Mutating a nanobody against the FAD assembly factor SdhE

The target is the FAD assembly factor SdhE from Methylococcaceae: MSKTDKQLRWRCRRGSREMELMLMGYLEHGYQHAPAAVQTAFRRLLELPEDQLQRCLLGQQSGIDAELAALVQQIRTAFSAGA

The starting binder is a nanobody, numbered sequentially along its chain: QVQLQESGGGLVQAGGSLRLSCAASGSIFVVPRMGWYRQAPGKLRELVAAINMFERTKYADSVKGRFTISRDNAKNTVYLQMNSLKAEDTAVYYCNADNGIDLSTVDYWGQGTQVTVSS

Here is the predicted structure of the unmutated complex.
């Protein structure tokens, strides 16, 4: 596991188990297959203030640009589907 | 926007196996959920199996233990391994992709591939 992968995994850790599962799940299953722009968007997502990130992932999306909103919706859809 | 291409259907004797594939194109995202539905003549389309981006799965009771769904996120491709096939599995099998853009989820469907199980 590269130093960059360890840093990204560290940054996915949250006080909320649900948020951590969403972020780490995307890192494990989506991130490496995503275009560079989407990868950059994921890194930006991880840098949001915790309360804003929580609202985006678990509540009503607000205060984020269209690129982040699209990524958040993909993560939420994948997680909530359960299959 | 998303296009689905199915393959792998055909004629097989009862007890045999087939593997269906479906590749999704036209999306820059890993598709959040993909799956297989089937429709036999005179019946409603029914869920066979679904798998999300995190590889969690759901199966119809009638196929549990015989069918296995899997995916390759790098290729946005979903697979259905069908073992121990029975005559009642005869149907057109449809690939489905759900990208969850809003609350009224927009589904994409393949054209279908015929699976015929002879007794």
């Amino acid at each position: 596991m590269s130093k960059t992968d360890k840093q990204l995994r560290w940054r996915c850790r949250r006080g909320s188990r649900e948020m951590e599962l969403m972020l780490m799940g995307y890192l494990e299953h989506g991130y490496q297959h995503a275009p560079a722009a989407v990868q950059t968007a994921f890194r930006r997502l991880l840098e949001l203030p915790e309360d804003q990130l929580q609202r985006c992932l678990l509540g009503q999306q607000s205060g984020i640009d269209a690129e982040l909103a699209a990524l958040v919706q993909q993560i939420r859809t994948a997680f909530s589907a359960g299959a | 926007q998303v296009q689905l291409q199915e393959s792998g259907g055909g004629l097989v004797q009862a007890g045999g196996s087939l593997r269906l594939s479906c590749a999704a194109s036209g999306s820059i995202f890993v598709v959040p959920r993909m799956g297989w539905y089937r429709q036999a003549p005179g019946k409603l389309r029914e869920l066979v199996a679904a798998i999300n981006m995190f590889e969690r799965t759901k199966y119809a009771d009638s196929v549990k233990g015989r069918f296995t769904i899997s995916r390759d996120n790098a290729k946005n491709t979903v697979y259905l391994q069908m073992n121990s096939l029975k005559a009642e599995d005869t149907a057109v099998y449809y690939c489905n992709a759900d990208n969850g853009i809003d609350l009224s989820t927009v589904d994409y469907w393949g054209q279908g591939t015929q699976v015929t199980v002879s007794s």

All structures and binding effects described here come from computation, and none has been measured.

Design 1. P32M/F54I changes two binder loops at once. P32, in CDR1, rests on the target's Q74, T77 and A78, while F54, in CDR2, lies against target G25, H29, A78 and F79. There is reason to expect that the pair weakens binding, so the starting design remains the running best. The variant cannot be placed on the target with confidence, which leaves no new contacts to read. Methionine gives up the rigidity of proline, and isoleucine lacks the flat face of phenylalanine; either change could be responsible.

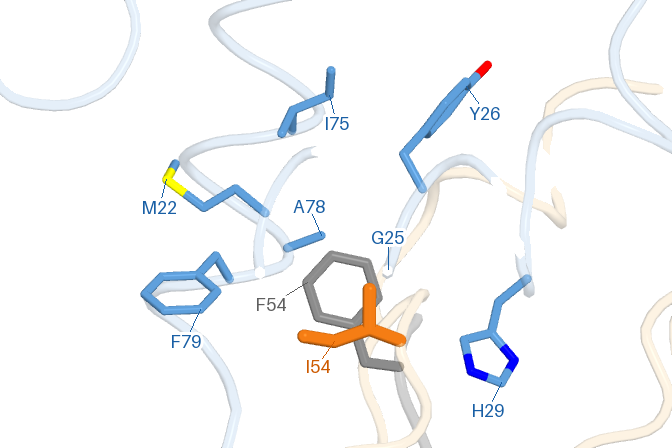
F54I near target M22, G25, Y26, H29, I75, A78 and F79, with the old side chain in gray, the new one in orange and target residues in blue. Only one of the repeated predictions is pictured each time, with dashes for its possible hydrogen bonds; a bond that most other predictions lack is treated as absent in the text.

Design 2. I28G removes a CDR1 side chain that only grazes the target's P35 and V38. Benchmarked against the running best, the variant ranks lower for predicted binding and is set aside. No reliable binding arrangement emerges. Such light contacts hardly explain the loss, but glycine also frees the backbone, and a looser CDR1 may present its other residues less well.

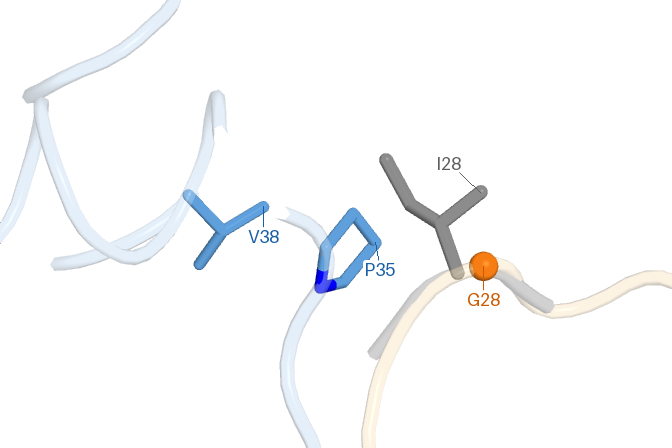
I28G beside target P35 and V38.

Design 3. G100Y puts a large aromatic side chain into CDR3, where the glycine backbone hydrogen-bonds to target Q73 and T77. Taken on its own, the mutation appears to disfavor binding in the prediction, and G100 stays. The model finds no convincing fit for this variant. A backbone lying so close to a target helix may leave too little room for a tyrosine ring.

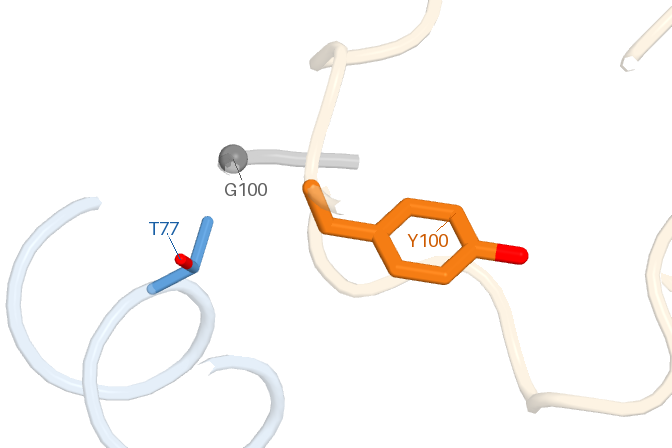
G100Y shown with target T77.

Design 4. R33I/E55R removes a positive charge from CDR1 and reverses a negative one in CDR2. Binder R33 leans on target A81, and binder E55 on target H29. Binding is expected to be weaker with this pair, and neither mutation is kept. The position of the nanobody becomes uncertain. Arginine might be a poorer neighbor for histidine than glutamate is, but its effect cannot be separated from that of the isoleucine.

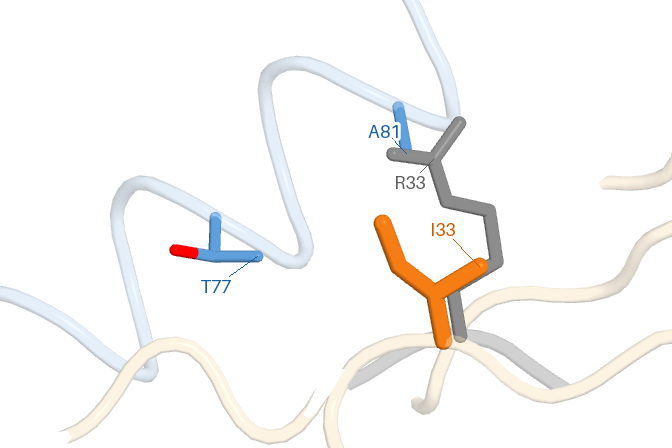
R33I near target T77 and A81.

Design 5. D98I replaces a charged CDR3 residue, which just brushes target T77, with a branched hydrophobic one. Compared with the running best, this variant ranks far higher for predicted binding and takes its place. I98 itself still only brushes T77. The gains lie further along the binder's loop: N99 and the G100 backbone pick up hydrogen bonds to target Q74, and L103 settles against target Q61. The likely explanation is indirect. Isoleucine favors an extended backbone and may hold CDR3 in a more suitable shape, while also removing a charge that would be costly to shield from water.

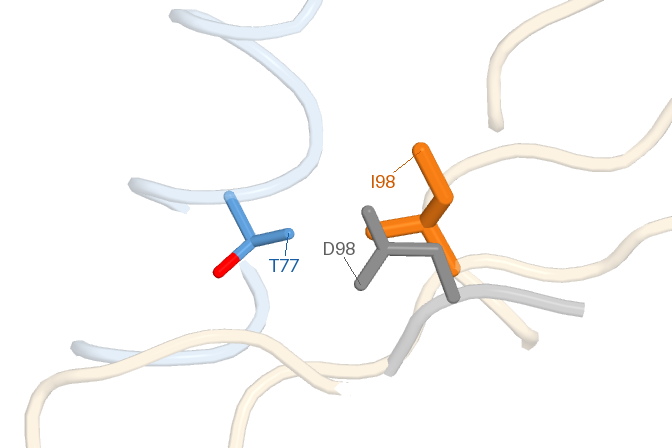
D98I next to target T77.

Design 6. G100S adds a small polar side chain to the CDR3 glycine, whose backbone now hydrogen-bonds to target Q74. By itself, the mutation appears neutral for computed binding, and it is not adopted. S100 keeps the backbone bond, contacts target Q73 and hydrogen-bonds to target T77. Meanwhile, binder S104 loses its backbone bond to Q73, and binder L103 moves from target Q61 to A69. Serine seems small enough to fit where tyrosine may not, but its new contacts are probably offset by the adjustment of the loop.

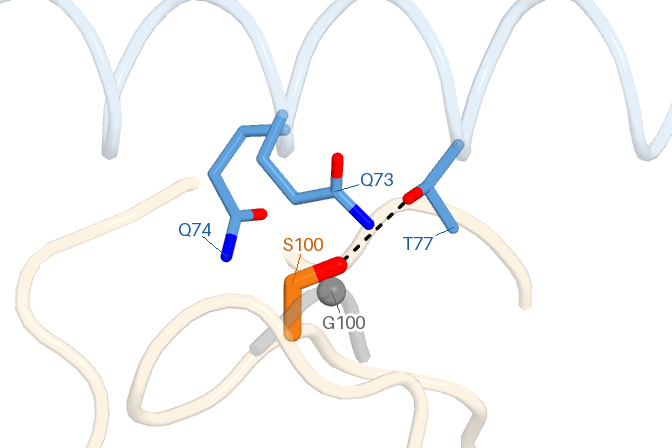
G100S among target Q73, Q74 and T77.

Design 7. F29V shrinks a CDR1 residue that covers the target's V38, A70, L71 and Q74. The expectation is that binding becomes neither stronger nor weaker, so F29 is retained. Valine reaches only Q74. Binder I28 now rests on target P35 and the backbone of binder V30 bonds to Q74, while the CDR3 contacts gained in design 5 disappear. The contacts do not fully explain the tie, though CDR1 may compensate by resettling. The ring suits this largely hydrophobic patch but is apparently dispensable.

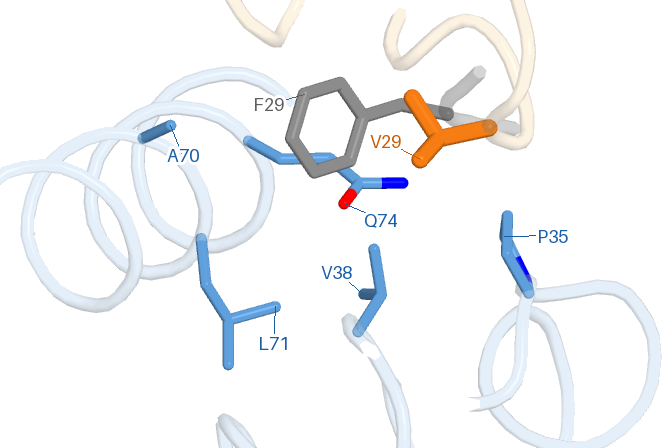
F29V with target P35, V38, A70, L71 and Q74.

Design 8. P32E introduces a flexible, negatively charged side chain where the CDR1 proline sits on target Q74, T77 and A78. Set against the running best, the variant ranks far lower for predicted binding and is dropped. There is no trustworthy model of its complex. Proline both constrains the loop and offers a compact nonpolar surface to the helix, and glutamate probably supplies neither. This also makes P32M a plausible contributor to the loss in design 1.

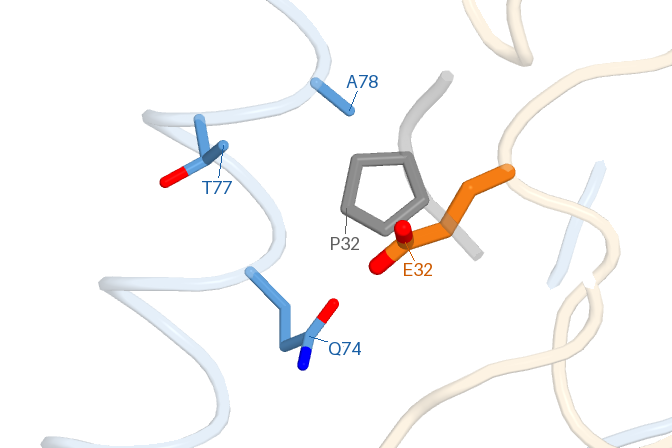
P32E facing target Q74, T77 and A78.

Design 9. R33V shortens a CDR1 arginine that, in the running best, makes only glancing contact with target A81 and A83. Considered alone, the mutation appears to leave predicted binding about the same, and the running best is unchanged. V33 sits against A81, a reasonable pairing of small nonpolar side chains. The tie suggests that the arginine's charge contributes little here and that the new contact is a modest one.

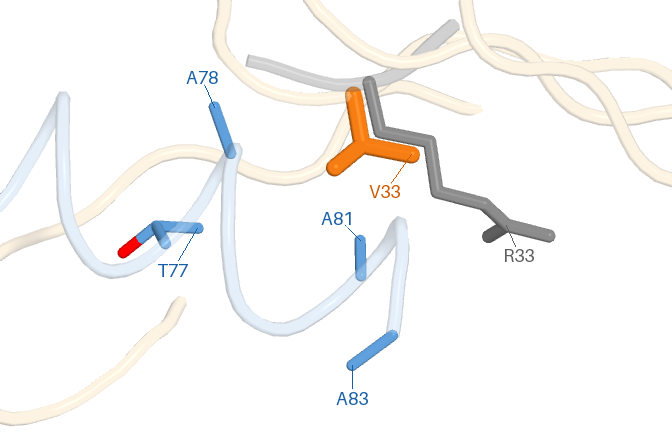
R33V alongside target T77, A78, A81 and A83.

Design 10. I101V trims a single carbon from a CDR3 residue that lightly touches target Q73. The prediction gives reason to expect stronger binding, and the mutation joins D98I in the running best. V101 touches Q73 just as lightly, so the contacts do not account for the gain. One possibility is that the shorter side chain is easier to accommodate in the bound loop.

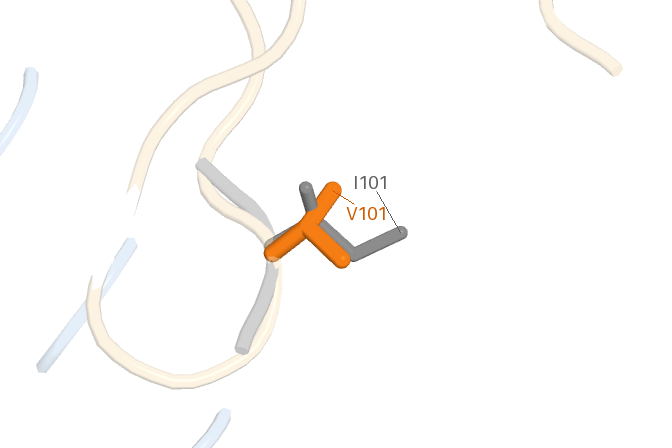
I101V, with no target residue close enough to be drawn.

Design 11. I51V/T105V places valine at two binder positions. I51, in CDR2, has no persistent contact with the target, whereas T105, in CDR3, lies against target T77. Benchmarked against the running best, the variant ranks about equally for predicted binding, and neither mutation is carried forward. V51 stays out of the interface, V105 only skims T77, and binder V30 loses contact with target H33. Both substitutions roughly preserve side-chain shape, which may be why they are tolerated together.

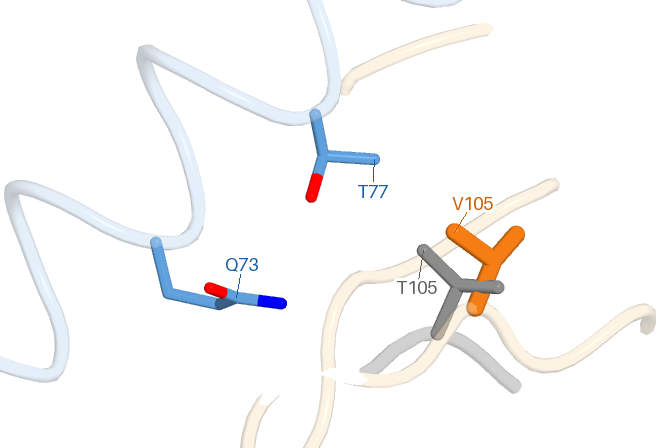
T105V near target Q73 and T77.

Design 12. F54Y adds a hydroxyl to the CDR2 ring that lies on target G25, H29, A78 and F79. In isolation, this mutation appears to disfavor computed binding, so phenylalanine stays. Y54 keeps those contacts and hydrogen-bonds to the backbone of target M22, but binder N52 loses its bond to the backbone of target G82. A hydroxyl must give up water to enter a mostly nonpolar site, and fitting it may also nudge the loop. An added hydrogen bond need not repay those costs.

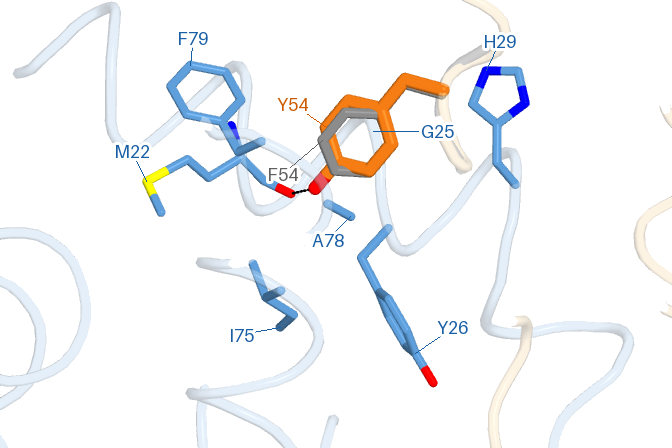
F54Y amid target M22, G25, Y26, H29, I75, A78 and F79.

Design 13. M53F exchanges the neighboring CDR2 methionine, which nestles against target Y26 and A78, for another hydrophobic residue. Binding is expected to be much weaker, and the mutation is discarded. The nanobody no longer has a well-defined place on the target. Methionine can bend to follow the space between helices, whereas phenylalanine is broad and rigid, so shape is a likelier problem than polarity.

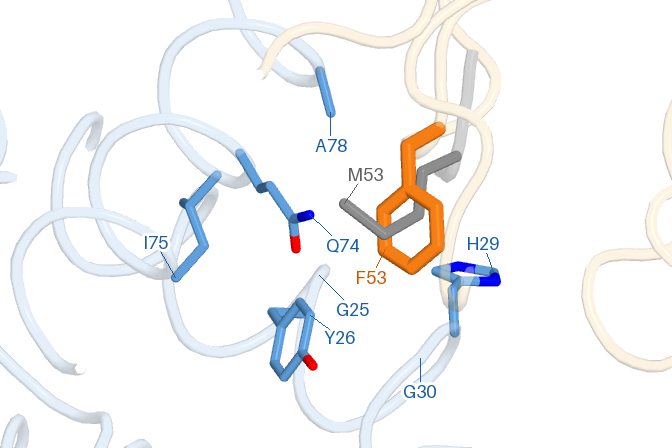
M53F surrounded by target G25, Y26, H29, G30, Q74, I75 and A78.

Design 14. R33V/L103G revisits the CDR1 arginine that grazes target A81 and A83, and removes the CDR3 leucine side chain that rests on target Q61. Relative to the running best, the variant ranks higher for predicted binding, and both mutations are carried forward with D98I and I101V. V33 again contacts A81, G103 faintly touches target Q73, and binder N52 loses its backbone partner, target G82. These contacts offer no clear reason for a gain. Since R33V was neutral in design 9, glycine may be helping CDR3 to turn, but L103G is never tested alone and the benefit could depend on the combination.

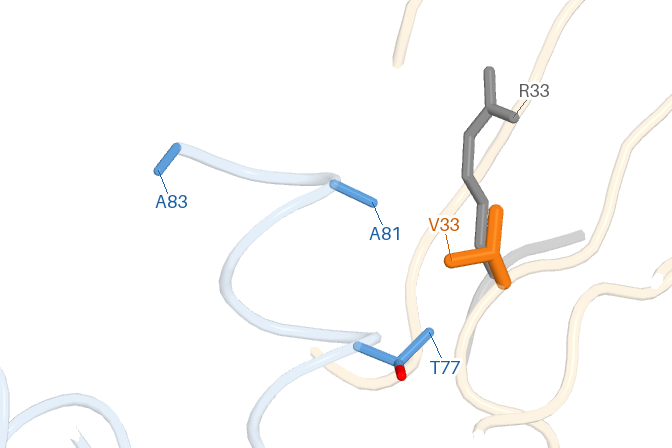
R33V shown with target T77, A81 and A83.

Design 15. G100Q/T105V alters CDR3 twice. The G100 backbone hydrogen-bonds to target Q74, and T105 now only skims target T77. Taken together, the mutations appear to disfavor binding strongly in the model, and neither is kept. Q100 contacts target Q73 and hydrogen-bonds to both Q73 and T77, and binder N99 bonds to Q74. However, the backbone bonds from position 100 to Q74 and from binder S104 to Q73 are gone, binder M53 leaves target H29, and V105 has no lasting contact. T105V was tolerated in design 11, so the long glutamine may be displacing the loop, though this pair does not isolate it.

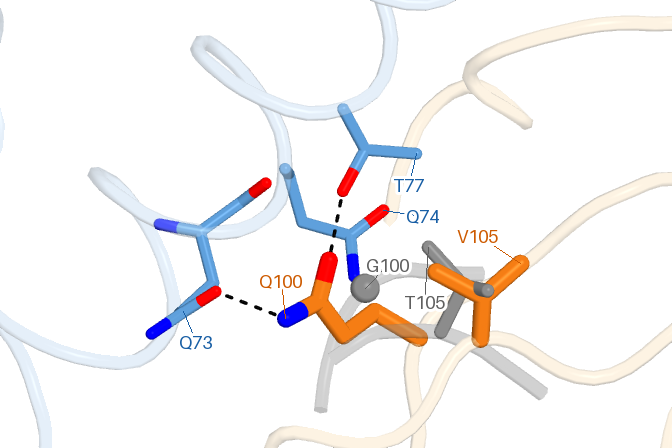
G100Q/T105V beside target Q73, Q74 and T77.

Design 16. P32V substitutes a nonpolar residue of similar size for the CDR1 proline on target Q74, T77 and A78. There is reason to expect that this makes binding much weaker, and proline is retained. The computed complex is too uncertain to interpret. Because uncharged valine fares badly just as glutamate did, charge alone cannot explain the preference. The ring's particular shape, or its hold on the backbone, is the more likely requirement.

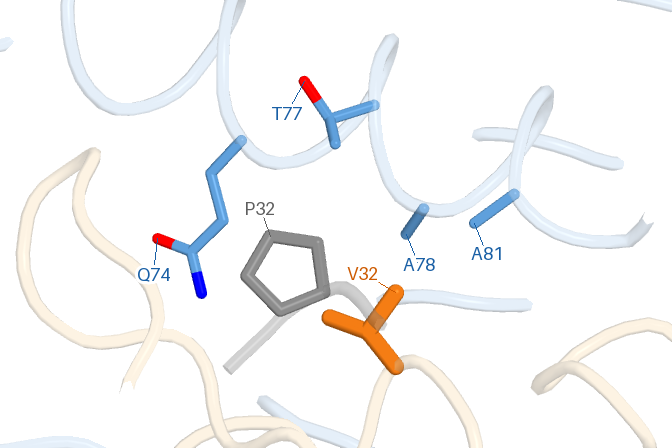
P32V near target Q74, T77, A78 and A81.

Design 17. F29Y/S104W adds a hydroxyl in CDR1 and a bulky ring in CDR3. Binder F29 covers target V38, A70, L71 and Q74, and the backbone of binder S104 hydrogen-bonds to target Q73. Against the running best, the variant ranks far lower for predicted binding and is not pursued. Y29 leaves its patch for target P35, and W104 keeps only a faint contact with Q73. Binder M53 and A74 also part from target H29 and H33, respectively, and binder G100 loses its bond to Q74. Losing most of the F29 contacts was tolerable in design 7, so the wider disturbance probably matters, and either mutation could cause it.

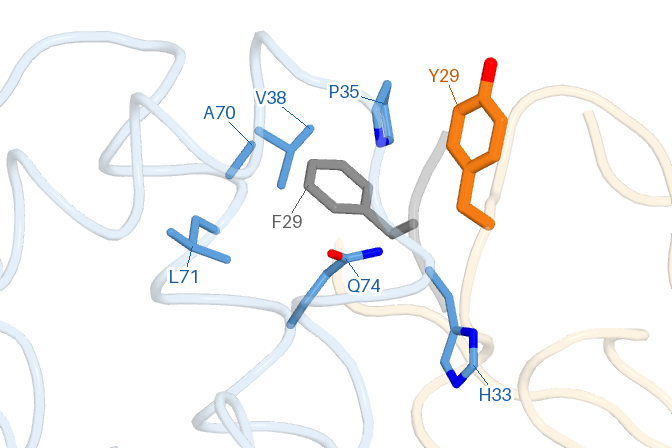
F29Y with target H33, P35, V38, A70, L71 and Q74.

Design 18. V30N/G103N introduces asparagine into two binder loops. V30, in CDR1, sits against target G30, while G103, in CDR3, just reaches target Q73. As a pair, the mutations appear to disfavor predicted binding by a wide margin, and the running best stands. N30 keeps the G30 contact and both touches and hydrogen-bonds to target Y26; N103 brushes target Q61 and Q73. The contacts alone do not explain the drop. Burying a polar amide at position 30 or restricting the backbone at 103 could each be costly.

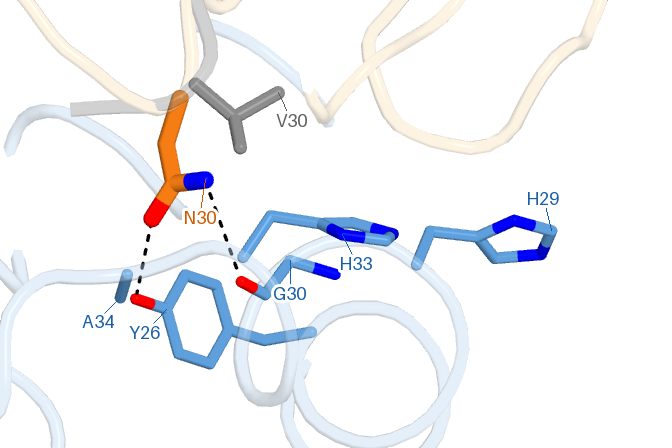
V30N among target Y26, H29, G30, H33 and A34.

Design 19. E55G/G100A removes the CDR2 side chain that leans on target H29 and adds a methyl group to the CDR3 glycine whose backbone bonds to target Q74. Weaker binding is expected, so neither mutation is adopted. A100 preserves the backbone bond and contacts Q73 and Q74, and binder N99 gains a bond to Q74. In CDR2, G55 has no stable contact and M53 also loses H29. Given that serine was tolerated at 100, a loosened hold on H29 is a plausible cause, although the two effects are not separated.

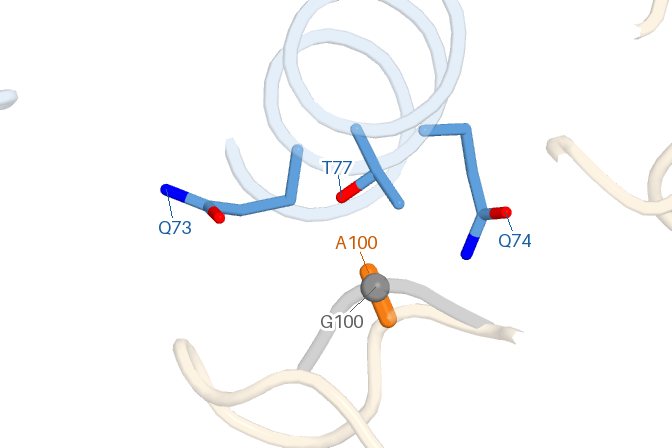
G100A next to target Q73, Q74 and T77.

The best design overall is design 14, which carries R33V/D98I/I101V/L103G. It ranks far above the starting nanobody for predicted binding, and its interface is modelled with confidence.

Its sequence is: QVQLQESGGGLVQAGGSLRLSCAASGSIFVVPVMGWYRQAPGKLRELVAAINMFERTKYADSVKGRFTISRDNAKNTVYLQMNSLKAEDTAVYYCNAINGVDGSTVDYWGQGTQVTVSS

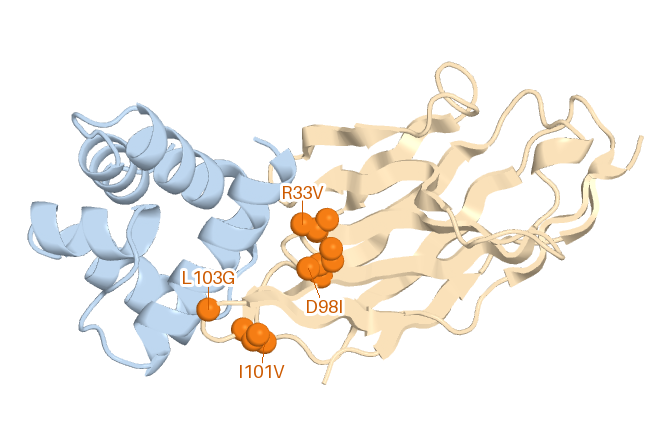
The whole final complex, with the target in pale blue, the binder in pale orange and the side chains that differ from the start as orange spheres.

The predictions favor a binder that fits closely against the target's helices around G25 to H33 and A70 to A81. The most sensitive positions appear to be binder P32, a rigid ring on target Q74, T77 and A78; M53, a flexible nonpolar chain against Y26, H29 and A78; and F54, an aromatic ring without a hydroxyl on G25, H29, A78 and F79. Hydrogen bonds from binder N52 and framework N73 to the backbones of target A78 and H29, respectively, accompany this core, as does the contact of binder A74 with target H33, though these positions are untested. Around it, the predictions favor keeping the binder's nonpolar I28 and V30 and its E55, the last two on the evidence of paired mutations only. Binder position 29 accepts phenylalanine or valine, and position 33 arginine or valine.

In CDR3, the predictions favor isoleucine at 98, valine at 101, a small residue such as glycine or serine at 100, and glycine at 103 in combination with V33. These choices probably shape the loop so that the backbones of binder G100 and S104 can bond to target Q74 and Q73. They weigh against replacing P32, stripping the side chain from I28, putting a rigid ring at 53 or crowding position 100. They also argue against adding polar groups merely to gain hydrogen bonds, since the variants with new bonds from Y54, Q100 or N30 all rank lower for predicted binding.